A tryptophan, the only one in its chain, lies on a β-strand of the bacterial small ribosomal subunit protein bS6. It belongs to a patch of mixed hydrophobic and charged side chains, the site of the nanobody examined here.

Target sequence: MRKFETLLLLSPELSPDAREALLVKLVSIIEKNKGQFTVNHWGMRDLAYPVQKHMRGYYVLLEYTTYPNIIEELERIIRITNGIFKFMTIKLEEHIEEKQLEEVV

Starting nanobody: QVQLQESGGGLVQAGGSLRLSCTTSGFTFEIKVLSWFRQAPGEEREFVGRIYLGLGMPRYADSVKGRFTISRDNAKNTFYLQMNSLKTEDTAVYYCAAQVNKLPPYYWGQGTQVTVSS

This is the structural model for those sequences.
Amino acid sequence: MRKFETLLLLSPELSPDAREALLVKLVSIIEKNKGQFTVNHWGMRDLAYPVQKHMRGYYVLLEYTTYPNIIEELERIIRITNGIFKFMTIKLEEHIEEKQLEEVV
Amino acid sequence: QVQLQESGGGLVQAGGSLRLSCTTSGFTFEIKVLSWFRQAPGEEREFVGRIYLGLGMPRYADSVKGRFTISRDNAKNTFYLQMNSLKTEDTAVYYCAAQVNKLPPYYWGQGTQVTVSS
């Protein structure tokens, strides 16, 4: 397994319940493949420019472990999910990022 | 060819400030993420911070949050790490790294030494 993070920009119009349902769907893909995850809500932020006619968006950082081939399925689901405006997935250096996960609240 | 070049390292007293630069060249694809890492002698390389360029959002390690800031110039070829309130624990070689996609390898600079004396 390798470590990844995915930063999501969500529609400001999603209710807390709708955001939770969306996130549960995404992390279930990680769980089905025996991955661990942390959901970090960064919250509502003003945007430097409009995204889909909104000047605000809700950021969520997913930190997780999975197999590299599962990333394609995760991102496929992200792309077809209403309410996700933008996302970016990166692979973390396996030795470096573990310290950060242990220290963050 | 693709190159990242760090500069701006040096000796600074605890409590001081230093600004590192990362100059990028030779990229034919848009850089999507720029990260800063550091490595002290005998330790593993440690995440410092990154900026998700398409999303316009930075993330910082907790140990530097509130003290370090990542920025870029308007020309998109130079990125900065502003380091304030430096501590002796910040002593390390600092590396910038860029990704144009989600998978390794990162494109790495050669590093610049930062030494914080008490």
């Amino acid at each position: 397994m390798r470590k990844f993070e995915t930063l999501l920009l969500l529609s400001p119009e999603l209710s807390p319940d709708a955001r939770e349902a969306l996130l549960v769907k995404l992390v279930s893909i990680i769980e089905k493949n025996k991955g661990q995850f942390t959901v970090n809500h960064w919250g509502m932020r003003d945007l430097a420019y409009p995204v889909q006619k909104h000047m605000r968006g809700y950021y969520v950082l997913l930190e997780y472990t999975t197999y590299p081939n599962i990333i394609e399925e995760l991102e496929r689901i992200i792309r077809i999910t209403n309410g996700i405006f933008k996302f970016m997935t990166i692979k973390l250096e396996e030795h470096i990022e573990e310290k950060q996960l242990e220290e963050v609240v | 060819q693709v190159q990242l070049q760090e500069s701006g390292g040096g000796l600074v007293q605890a409590g001081g400030s230093l600004r590192l630069s990362c100059t990028t060249s030779g990229f034919t694809f848009e850089i999507k993420v720029l990260s800063w890492f550091r490595q002290a002698p005998g330790e593993e390389r440690e995440f410092v911070g990154r900026i998700y360029l398409g999303l316009g959002m930075p993330r910082y390690a907790d140990s530097v949050k509130g003290r370090f800031t990542i920025s870029r110039d308007n020309a998109k070829n130079t990125f900065y790490l502003q380091m304030n309130s430096l501590k002796t624990e910040d002593t390390a070689v600092y590396y910038c790294a860029a990704q144009v996609n989600k998978l390794p390898p990162y494109y790495w600079g050669q590093g610049t030494q930062v030494t914080v004396s008490s």

The structures are computed, and every gain or loss in binding is a prediction drawn from the modelled interface, with nothing measured. Residues are numbered sequentially along each chain, without an antibody numbering scheme.

At the start, the nanobody's CDR2 lies across the target's sheet, meeting Trp42, Glu5, Leu7 and Met88, while CDR3 reaches the strand around target Lys91 and a neighbouring helix. Each candidate is made from, and compared with, the baseline, meaning the best design so far.

The first candidate, G56Q, gives a predicted gain. Gly56 in CDR2 has no stable contact with the target, whereas glutamine rests against target Leu47 and Tyr49 and hydrogen bonds to the backbone of Ala48 and Tyr49. Its amide probably suits this loop because the main chain there offers free polar groups. The change enters the baseline.

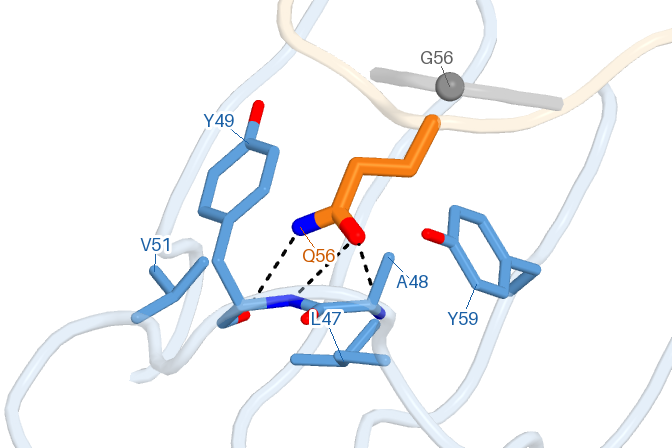
G56Q beside target Leu47, Ala48 and Tyr49, with the old side chain in gray, the new one in orange and target residues in blue. Only one of the repeated predictions is pictured each time, with dashes for its possible hydrogen bonds; only those that persist from model to model count as bonds in the text.

K102Y, in CDR3, brings a predicted loss. The lysine lies against target Ile71 and Thr89 and forms a salt bridge with Glu75. Tyrosine keeps Ile71 and Thr89 and adds target Phe4, but in this background the new packing apparently does not repay the missing charge pair. Lys102 stays.

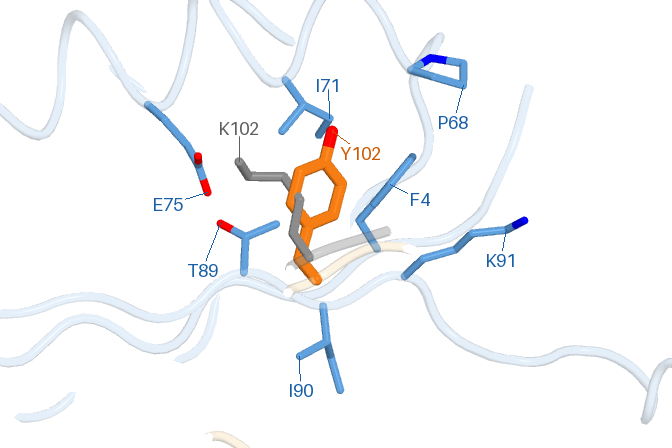
K102Y among target Phe4, Ile71, Glu75 and Thr89.

With R59S, the result is a predicted loss. Arg59 of CDR2 pairs with target Glu5 and Glu63 while leaning on Trp42 and Leu61. Serine, short and neutral, retains only Trp42, which suggests that this acidic part of the sheet calls for reach and positive charge.

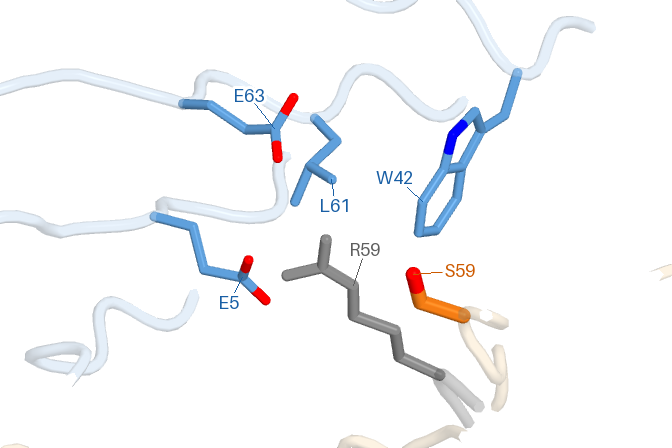
R59S with target Glu5, Trp42, Leu61 and Glu63.

P104E produces a large predicted gain. Proline and glutamate alike only graze target Lys91, so the direct contacts of this CDR3 position do not explain it. Elsewhere, binder Gln99 gains contact with target Ile90 and the Lys91 backbone, and binder Trp108 meets Glu93, while binder Lys102 and Leu103 lose their hold on Lys91. Replacing the rigid proline may let the loop settle differently. Glu104 is carried forward.

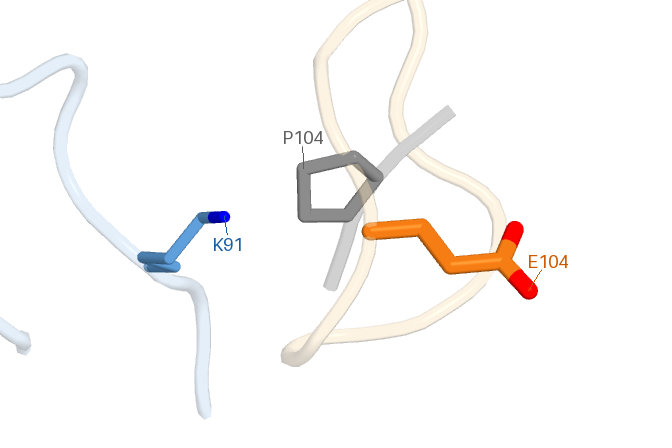
P104E near target Lys91.

For Y52K+L53F, both in CDR2, a large loss is predicted. In the baseline, Tyr52 hydrogen bonds to target Glu5 and covers Leu7 and Met88, while Leu53 merely brushes Met88. The candidate cannot be placed reliably on the target, so there are no new contacts to interpret. Removing the tyrosine is a plausible cause, but the changes are not separated.

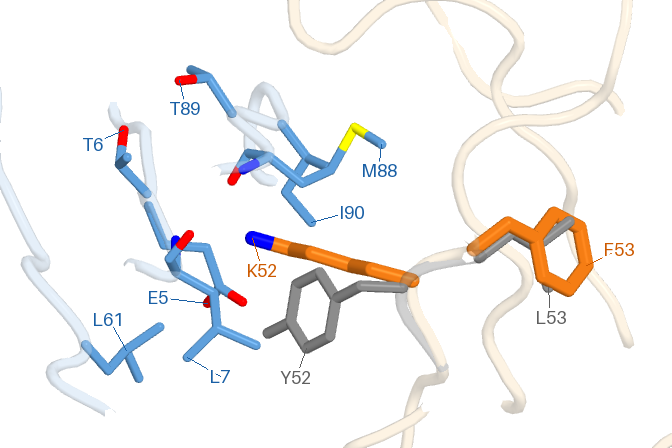
Y52K+L53F laid onto the baseline's pose, with target Glu5, Leu7 and Met88.

M57I leaves predicted binding essentially unchanged. Isoleucine meets the same target residues as methionine: Trp42, Arg45 and Tyr59. This CDR2 position appears to tolerate a differently shaped hydrophobic side chain, though the baseline keeps Met57.

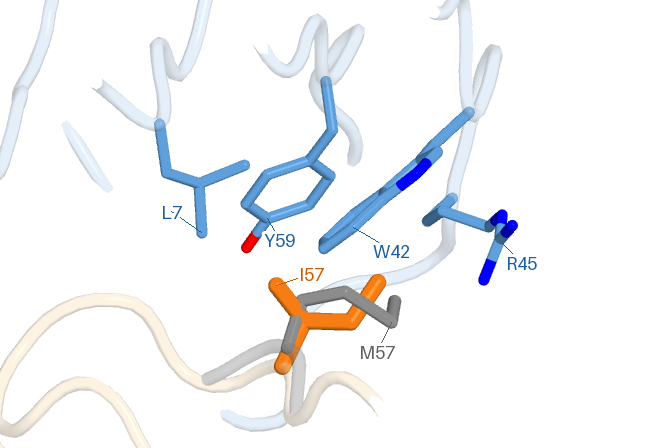
M57I beside target Trp42, Arg45 and Tyr59.

Y106F, in CDR3, also makes no clear predicted difference. Tyr106 hydrogen bonds to the backbone of target Lys91 and rests on Glu93, whereas phenylalanine only skims these residues. The hydroxyl therefore seems dispensable when the ring remains. The tyrosine is retained.

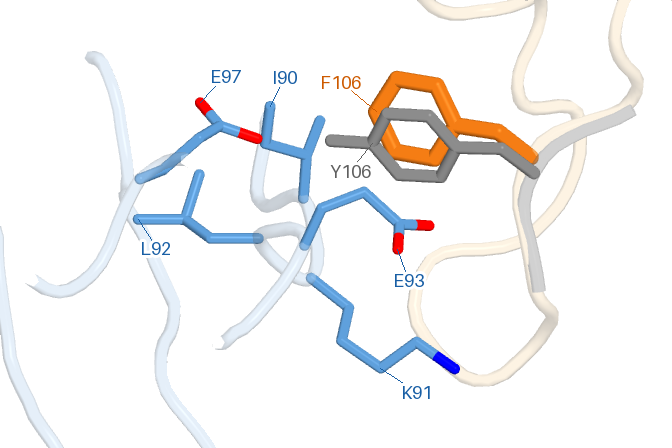
Y106F with target Lys91, Glu93 and Glu97.

L55V leads to a large predicted loss. Leu55 of CDR2 nestles among target Leu7, Lys86, Phe87 and Met88. Valine touches Leu7 and Tyr59 but no longer reaches the strand from Lys86 to Met88, and the backbone hydrogen bond from binder Gly54 to Lys86 disappears too. Hydrophobicity alone seems insufficient: the side chain probably needs the length to span the sheet.

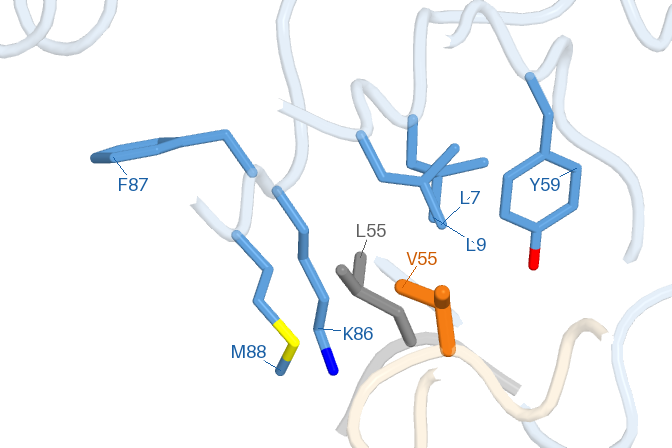
L55V among target Leu7, Tyr59, Lys86, Phe87 and Met88.

The next candidate, Y106V, shows a predicted loss. Valine makes no lasting contact where the tyrosine meets target Lys91 and Glu93. Since phenylalanine also gives up the hydrogen bond yet is tolerated, the likelier cause is the missing aromatic bulk or the effect of a β-branched residue on the loop.

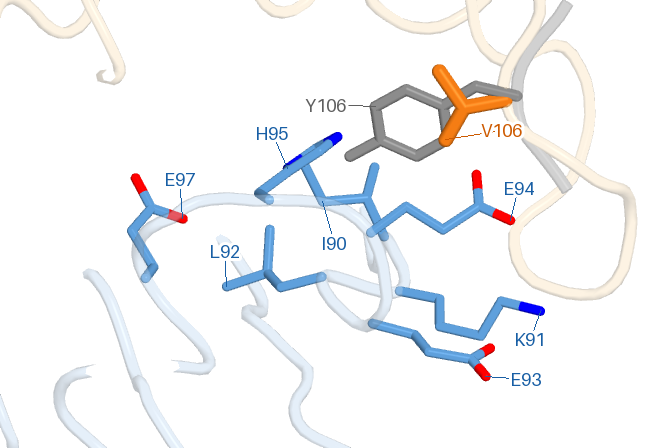
Y106V alongside target Ile90, Lys91, Glu93 and Glu97.

R50K, in CDR2, results in a large predicted loss. Lysine preserves the salt bridges to target Glu5 and Glu97 but lacks arginine's packing against Ile90. Binder Arg59 also leaves target Leu61, and binder Tyr106 loses its bond to the Lys91 backbone. The broad, flat guanidinium group may organise this region in a way that charge alone cannot.

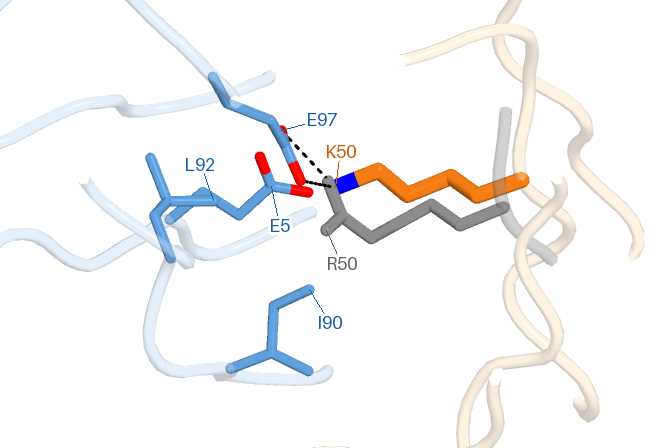
R50K with target Glu5, Ile90 and Glu97.

Q56G+K102S gives a large predicted loss. Glycine gives up the grip on the target loop from Leu47 to Tyr49. Serine touches target Thr89 and Ile90 but loses the helix contacts with Ile71 and Glu75. The first candidate suggests that removing Gln56 is costly, although the share due to each change here is unknown.

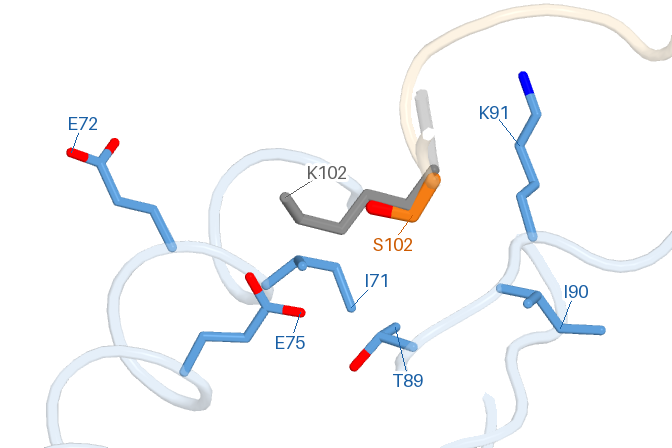
K102S near target Ile71, Glu75, Thr89 and Ile90.

When the change is Y52R, the predicted loss is large. Arginine keeps the tyrosine's contacts with target Leu7 and Met88, forms a salt bridge with Glu5, and adds Ile90 and a hydrogen bond to the Met88 backbone. These contacts do not account for the outcome. Binder Gln99 does let go of target Ile90 and Lys91, and another positive charge near binder Arg50 and Arg59 may be unfavorable.

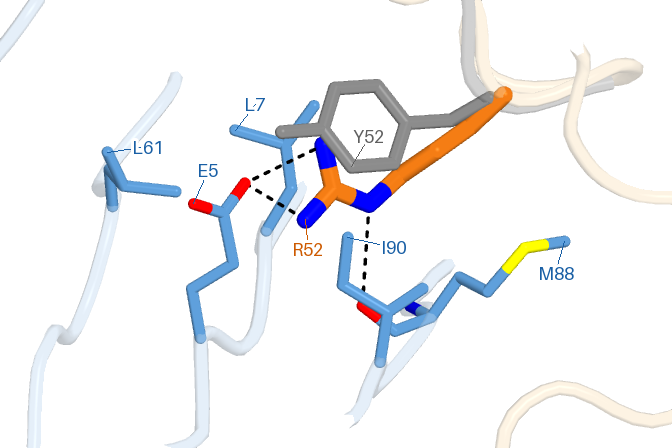
Y52R among target Glu5, Leu7, Met88 and Ile90.

M57L+P58I, in CDR2, comes out as a predicted loss. Leucine retains methionine's target partners, Trp42, Arg45 and Tyr59, and adds Leu7. Pro58 has only a glancing contact with Trp42, and isoleucine has none that persists. The proline may help shape the binder's backbone, but neither change is tested alone.

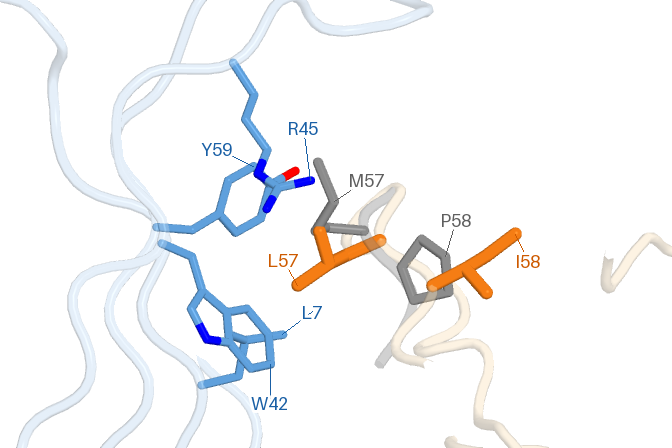
M57L+P58I with target Leu7, Trp42, Arg45 and Tyr59.

V33S+K102Y yields a predicted gain. In CDR1, serine keeps valine's contact with target Ile90 but leaves Met88, and binder Tyr52 now reaches Ile90 as well. Tyr102 again trades the salt bridge with target Glu75 for packing against Phe4, alongside Ile71 and Thr89. K102Y alone is a predicted loss in the earlier background, so its value may depend on Ser33 or Glu104, or the serine may supply the gain itself. Both changes join the baseline.

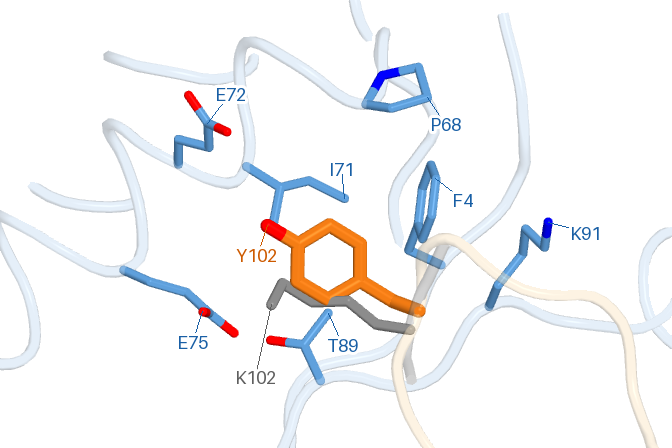
K102Y beside target Phe4, Ile71, Glu75 and Thr89.

Against this baseline, L55F+L103G registers a predicted loss. Phenylalanine keeps leucine's contacts with target Leu7, Lys86 and Met88 and adds Tyr59 and Phe87, but neighbouring binder Gln56 slips from Leu47 and the Ala48 backbone. In CDR3, glycine removes faint contacts with target Pro68 and Lys91. Crowding by the ring or a looser CDR3 could each be responsible.

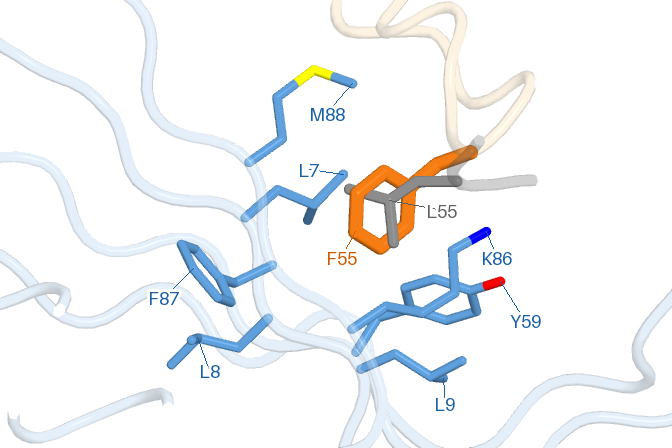
L55F among target Leu7, Tyr59, Lys86, Phe87 and Met88.

Q56T+Y106W carries a predicted loss. Threonine holds none of glutamine's contacts with the target loop or Tyr59. Tryptophan keeps the bond to the target Lys91 backbone and lies against Ile90 and Glu93, but lacks the bond that Tyr106 makes to Glu97 in this baseline. Losing the loop contacts is a likely cause, though the tryptophan may contribute.

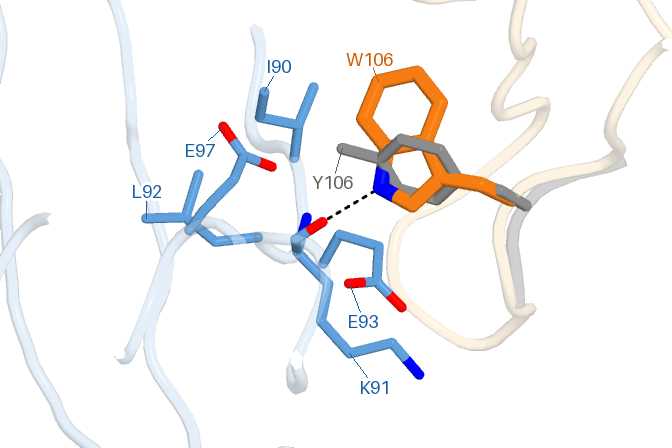
Y106W with target Ile90, Lys91, Glu93 and Glu97.

The best design of the series is V33S+G56Q+K102Y+P104E, with a confidently modelled interface and a large predicted gain over the start.

Final nanobody: QVQLQESGGGLVQAGGSLRLSCTTSGFTFEIKSLSWFRQAPGEEREFVGRIYLGLQMPRYADSVKGRFTISRDNAKNTFYLQMNSLKTEDTAVYYCAAQVNYLEPYYWGQGTQVTVSS

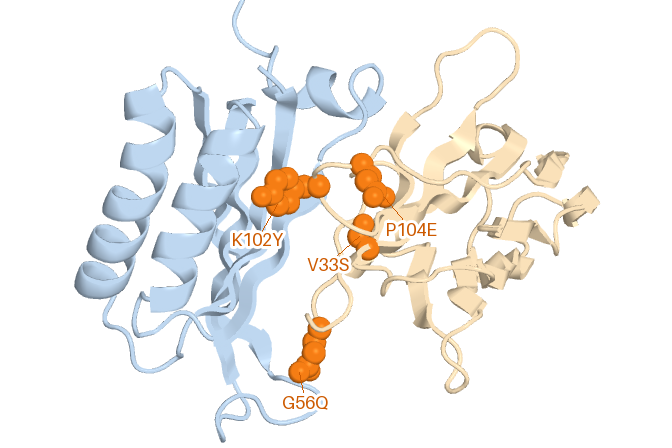
The whole final complex, with the target in pale blue, the binder in pale orange and the side chains that differ from the start as orange spheres.

The predictions favor a binder whose CDR2 carries the interface. Arg50 and Arg59 combine packing with salt bridges to the target's acidic Glu5, Glu63 and Glu97. Binder Tyr52 supplies a neutral aromatic ring over target Leu7 and Met88, and Leu55 supplies enough hydrophobic length to reach the Lys86 strand. Binder Gln56 offers an amide to the backbone of target Ala48 and Tyr49, while either methionine or isoleucine serves at position 57 against Trp42.

In CDR3, the predictions prefer glutamate to proline at 104, perhaps for loop shape, and an aromatic ring at 106. Tyrosine at 102 is favored only in the company of Ser33 and Glu104. The changes to avoid are shorter side chains at 55, 56, 59 and 106, a positive charge at 52, and lysine in place of arginine at 50.